Student: The target is a MOSC domain-containing protein from Wenzhouxiangella sp.: MLKYVSLLETRAGGGSRQTGARLKDDGTILIEGHDLGPGVDVFLGAGMTEYEWALSIKPPGVRALKMALACDDDVLAALGQRFSGDASADLQPFLDSNDVPYEFWSRLGE

The starting design is an 85-residue minibinder: EMYIYLYRRSDGRVEPLEPVSDIDDADARRLIAFLERAQDYRNGRPPPDAGQPDVTIGGLVLDEFTQRRDADGSRDPIFYFRERR

The two are predicted to dock like this:
Amino acid sequence: MLKYVSLLETRAGGGSRQTGARLKDDGTILIEGHDLGPGVDVFLGAGMTEYEWALSIKPPGVRALKMALACDDDVLAALGQRFSGDASADLQPFLDSNDVPYEFWSRLGE
Amino acid sequence: EMYIYLYRRSDGRVEPLEPVSDIDDADARRLIAFLERAQDYRNGRPPPDAGQPDVTIGGLVLDEFTQRRDADGSRDPIFYFRERR
């Protein structure tokens, strides 16, 4: 059973973008992103060069996610199959469209 | 109706951004638009045509942002601001 899957990893223009999903011991799935470089400043402004964020899906939400994916087993493998690369952009809208509850957090860094 | 929570973080303390009652409608719209812009960025969408967003209030700069989930399922944004370095 996967405990981590990479959804997006790019390096360009002196920066990087990384998105992944991990399965915690308590059954929570964290969808995490960490972006570095001048692209952060271009998009989010104010001299920021780091953007870090997470969506936290607690076990009741994981059940809803599995139902939405029609997945009975390895949920991280299912996420990787459906939401990798350019498709990673569809993951949060998918959670919203299927009423999958999650908590959101993010931080900006200079 | 959506509520917006604003906090100031200084020297390890977090306190409400005073005076919060002085935040005008334009400030509120700008902060909500920034949430949408940050979501677009996370989701790989092209940025809006507008220039860089203004993530400041009263000389403080945006540090963290999240959502508070109430018992009725509403999601109210929370913004944490800090002093410039």
């Amino acid at each position: 059973m996967l405990k981590y899957v990479s959804l997006l990893e790019t390096r360009a223009g002196g920066g990087s973008r990384q998105t992944g999903a991990r399965l915690k011991d308590d059954g929570t799935i964290l969808i995490e992103g960490h972006d570095l470089g001048p692209g952060v400043d271009v998009f989010l402004g104010a001299g920021m060069t780091e953007y870090e964020w997470a969506l936290s899906i607690k076990p009741p939400g994981v059940r809803a996610l599995k139902m939405a994916l029609a997945c009975d087993d390895d949920v991280l493998a299912a996420l990787g199959q459906r939401f990798s690369g350019d498709a990673s952009a569809d993951l949060q809208p998918f959670l919203d469209s299927n009423d999958v509850p999650y908590e959101f957090w993010s931080r900006l860094g200079e | 109706e959506m509520y917006i929570y604003l906090y100031r973080r200084s020297d390890g303390r977090v306190e409400p951004l005073e005076p919060v009652s002085d935040i005008d409608d334009a400030d509120a719209r700008r902060l909500i638009a920034f949430l949408e812009r940050a979501q677009d960025y996370r989701n790989g969408r092209p940025p809006p045509d507008a220039g860089q967003p203004d993530v400041t209030i009263g000389g403080l700069v945006l540090d963290e942002f999240t959502q508070r989930r109430d018992a009725d399922g509403s999601r109210d944004p929370i913004f944490y601001f800090r002093e410039r370095r």

How does it sit?

Tutor: The binder's first helix rests against target F43, L44 and Y51, while its third strand pairs with the target strand running from F104 to L108. All structures and outcomes here are computed, with each effect judged by how a prediction model rates the interface.

Student: What does the first round, Y41->E + R75->T, do to the binder?

Tutor: It is predicted to destabilize the complex severely, leaving no reliable pose. Binder Y41 lay among target V40, F43, L44 and Y51 and hydrogen-bonded to D35. Glutamate probably suits that greasy, partly acidic site poorly, but binder R75, which touched target Y102, changes too.

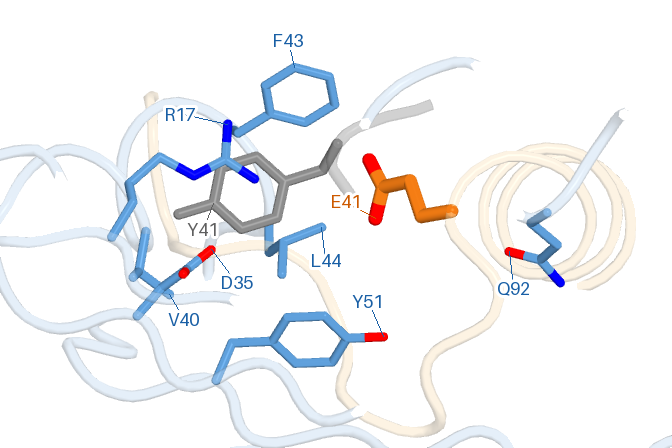
Y41->E overlaid on the earlier pose near target D35, F43 and Y51, with the old side chain gray, the new orange and target residues blue. Throughout, dashed lines are the polar contacts of just the one model drawn; only those that persist from model to model count as bonds in the text.

Student: And F65->Y?

Tutor: It scores above the start and becomes the working design. Tyrosine keeps contact with target F104 and backbone pairing with S106 but loses packing against Y51 and L108, while binder V61 reaches target M48. These contacts don't readily explain the gain.

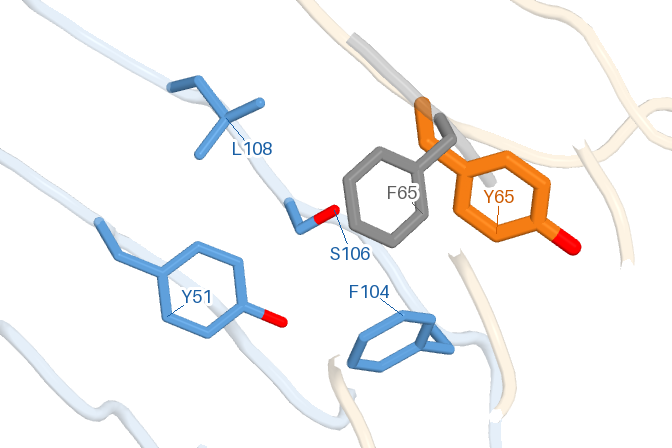
F65->Y beside target Y51, F104, S106 and L108.

Student: What about D63->P?

Tutor: It is predicted to weaken binding sharply, and no dependable pose emerges. Binder D63 paired backbone to backbone with target L108. Proline lacks an amide hydrogen and probably disrupts that pairing.

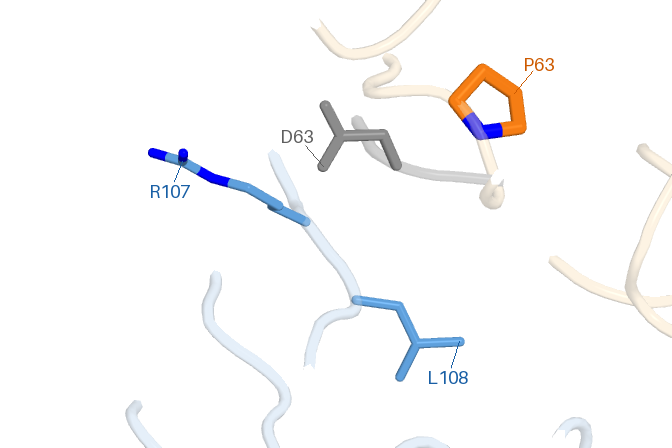
D63->P beside target R107 and L108.

Student: Next is N43->Q + R84->P.

Tutor: The pair scores below the working design. Binder Q43 settles against target A89, but P84 loses arginine's hydrogen bond to the target A46 backbone. This round alone cannot separate their effects.

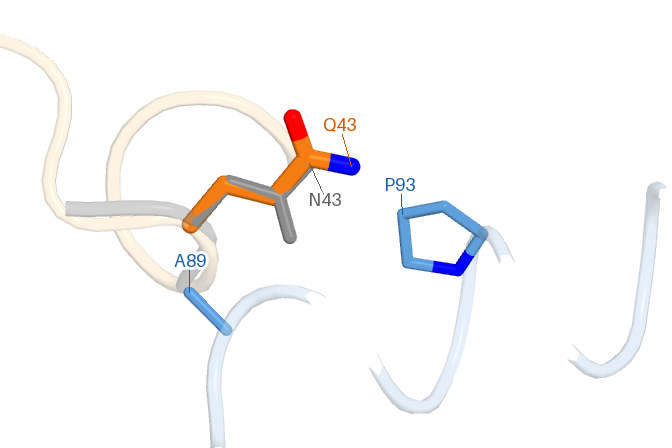
N43->Q near target A89 and P93.

Student: How does Q52->Y fare?

Tutor: It is predicted to impair binding. Binder Q52 hydrogen-bonded to target D41 and touched G45. Tyrosine trades these for target F43, while binder R37 and P53 lose packing, suggesting that the large ring crowds its neighbours.

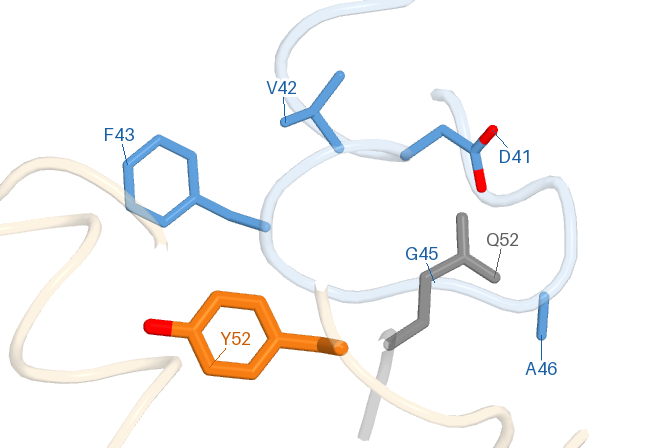
Q52->Y near target D41, F43 and G45.

Student: And R42->Q + R85->H?

Tutor: Together they score far below the working design. Binder Q42 keeps hydrogen bonds to target Y51 and Q92 but no longer packs against Y51, and binder H85 loses a backbone hydrogen bond to target E110. Arginine's length and charge may suit the aromatic patch around position 42, though either substitution could be responsible.

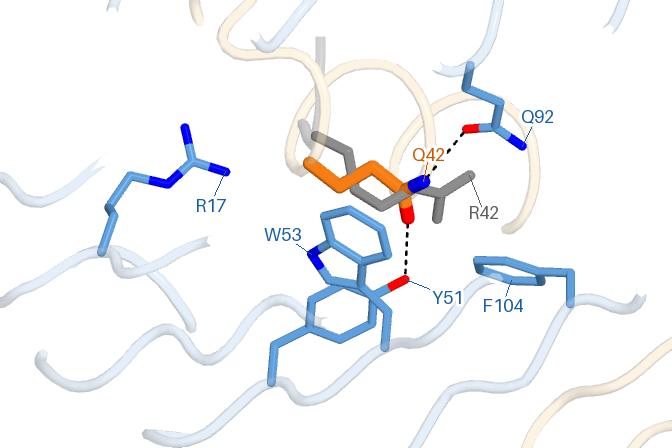
R42->Q among target Y51, W53, Q92 and F104.

Student: What does N43->Q do alone?

Tutor: It scores about level and isn't kept. Both amides only graze target A89 and P93. That points to R84->P as the likely liability in the earlier pair.

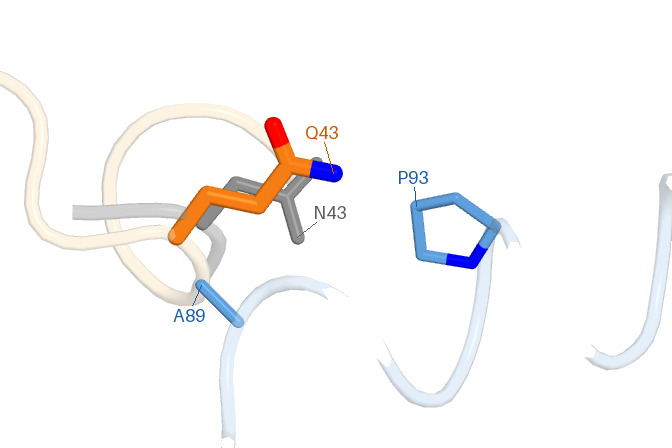
N43->Q beside target A89 and P93.

Student: Then V61->L?

Tutor: Predicted binding is essentially unchanged, so valine stays. Leucine leaves target M48 and brushes E110, while nearby binder residues gain contacts along target W105 to R107, perhaps compensating.

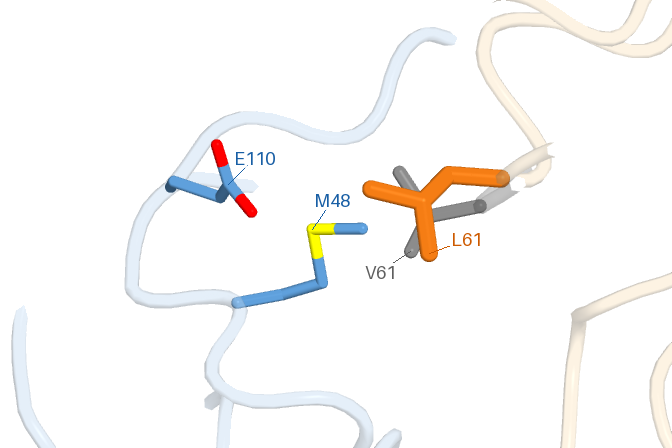
V61->L near target M48 and E110.

Student: And its neighbour, L62->V?

Tutor: That is predicted to destabilize the complex. Binder L62 rested on target L108, which the shorter valine scarcely reaches, so hydrophobic reach seems to matter here. Binder Q52 also loses its contact with target G45.

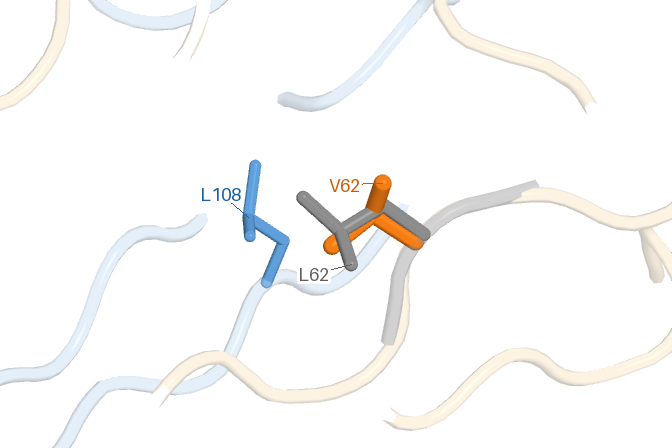
L62->V beside target L108.

Student: What happens with Y41->L + R84->P?

Tutor: The combination is predicted to weaken binding. Binder L41 still meets target F43, L44 and Y51 but loses D35 and the packing against R17. Binder P84 again gives up the bond to target A46, so leucine's share is uncertain.

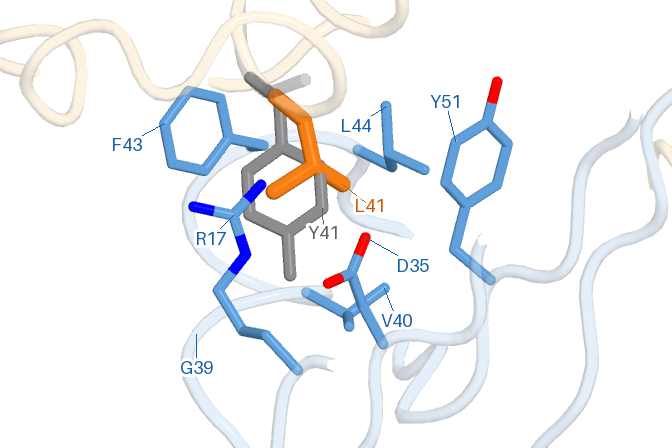
Y41->L among target R17, D35, F43, L44 and Y51.

Student: How about Q52->P?

Tutor: It is predicted to stabilize the complex and joins Y65 in the working design. Proline gives up the hydrogen bonds to target D41 but nestles against L44 and G45, taking over the L44 contact from binder P53. Its compact ring may also steady the loop.

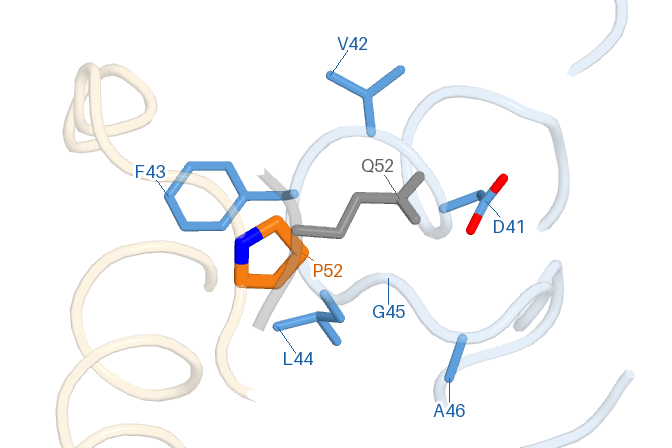
Q52->P near target D41, L44 and G45.

Student: Next comes Y41->L + N43->I.

Tutor: This is predicted to impair binding greatly. Binder L41 again loses target D35 and packing against R17, while binder I43 only skims target P93, where asparagine now packs. Leucine may underfill its site, but neither substitution is tested alone.

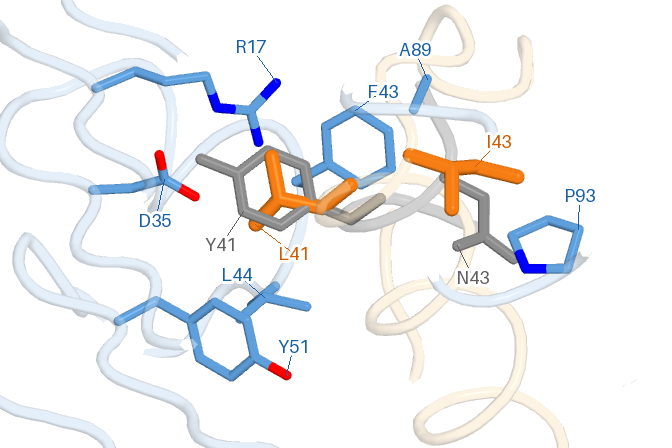
Y41->L + N43->I near target D35, F43, Y51 and P93.

Student: What about E64->R?

Tutor: It scores much the same and is set aside. Binder E64 hydrogen-bonded to target W105 and lay against W105 and R107, whereas arginine keeps only R107. The position apparently tolerates either charge.

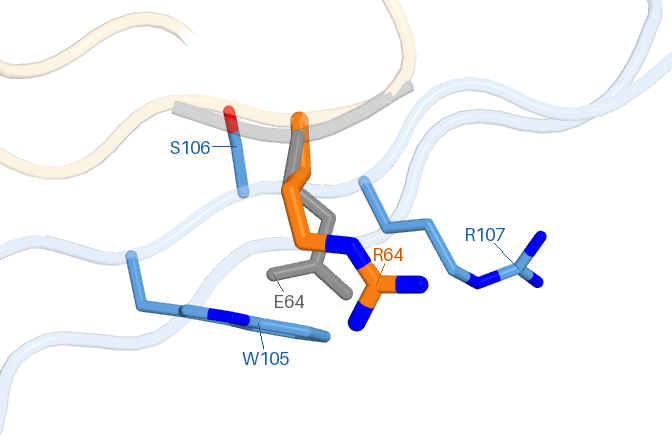
E64->R beside target W105 and R107.

Student: And R68->H?

Tutor: Predicted binding holds steady, so arginine remains. Histidine turns glancing contacts into hydrogen bonds with target E103 and the Y102 backbone, which may merely replace bonds to water.

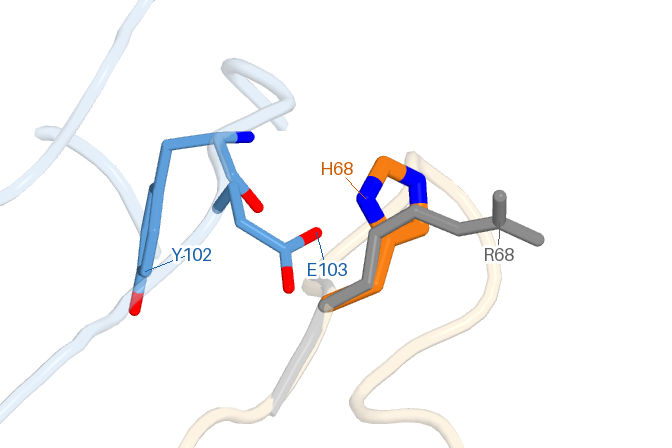
R68->H beside target Y102 and E103.

Student: What does Y41->F + Y65->V do?

Tutor: It is predicted to strengthen binding greatly, and both substitutions enter the working design. Binder F41 loses the hydrogen bond to target D35 but still packs against D35, F43, L44 and Y51, and adds V40. Binder V65 drops contact with target F104 while staying paired with S106. Phenylalanine plausibly suits the hydrophobic site, and valine favors strands, but their contributions cannot be separated.

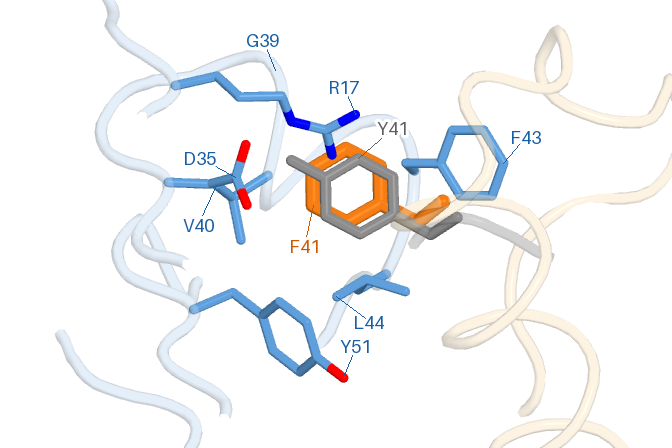
Y41->F among target D35, V40, F43, L44 and Y51.

Student: Then P16->L + N43->Q?

Tutor: The pair scores on a par with the working design and isn't adopted. Binder position 16 has no lasting target contact with either side chain, and Q43 only loosens the contact with target P93.

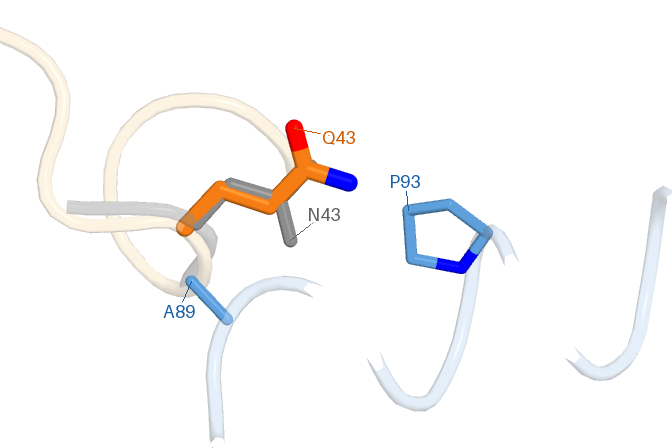
N43->Q next to target A89 and P93.

Student: And G44->N?

Tutor: It makes no appreciable difference to predicted binding, so glycine stays. Either residue at this binder loop position merely brushes target R17 and A89.

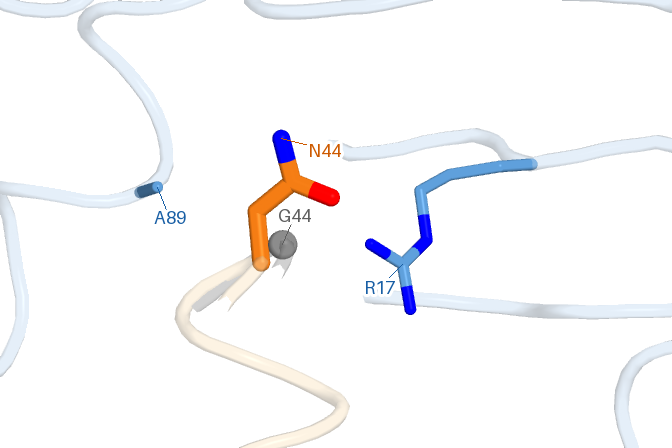
G44->N near target R17 and A89.

Student: Which design is best overall?

Tutor: The one carrying Y41->F + Q52->P + F65->V relative to the start. It scores far above the starting design, with a confidently predicted interface.

Its sequence is: EMYIYLYRRSDGRVEPLEPVSDIDDADARRLIAFLERAQDFRNGRPPPDAGPPDVTIGGLVLDEVTQRRDADGSRDPIFYFRERR

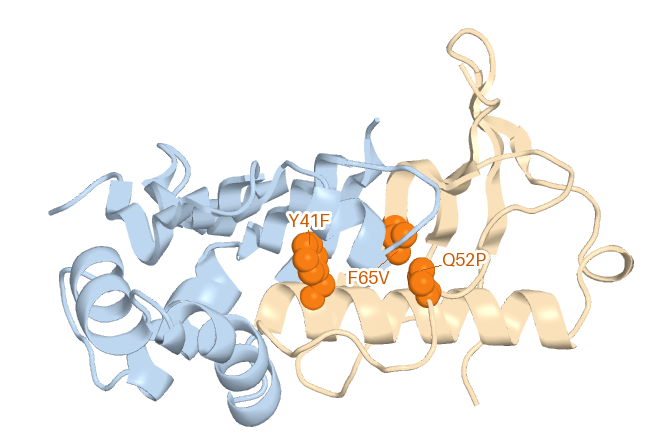
The final complex, with the target pale blue, the binder pale orange and side chains that differ from the start as orange spheres.

Student: So what does this target want from a binder?

Tutor: The predictions favor covering its hydrophobic patch and pairing with its exposed strand. At binder 41, they favor an aromatic ring against target V40, F43, L44 and Y51, and the best design does without a hydroxyl there. They also support keeping arginine at binder 42 against target Y51, W53 and F104, compact proline at 52 against target L44 and G45, and leucine at 62 to reach target L108.

Binder 63, 65, 67 and 69 pair through their backbones with target L108, S106, F104 and Y102. Valine serves at 65 alongside F41, so a large ring appears unnecessary there. The best design also has salt bridges from binder R69 to target D96 and D99 and from binder R82 to target E110, though neither position is varied.

The predictions argue against proline at binder 63 and probably 84, tyrosine at 52 and valine at 62. Glutamate or leucine at 41, glutamine at 42 and isoleucine at 43 are suspect too, although each appears only alongside another substitution.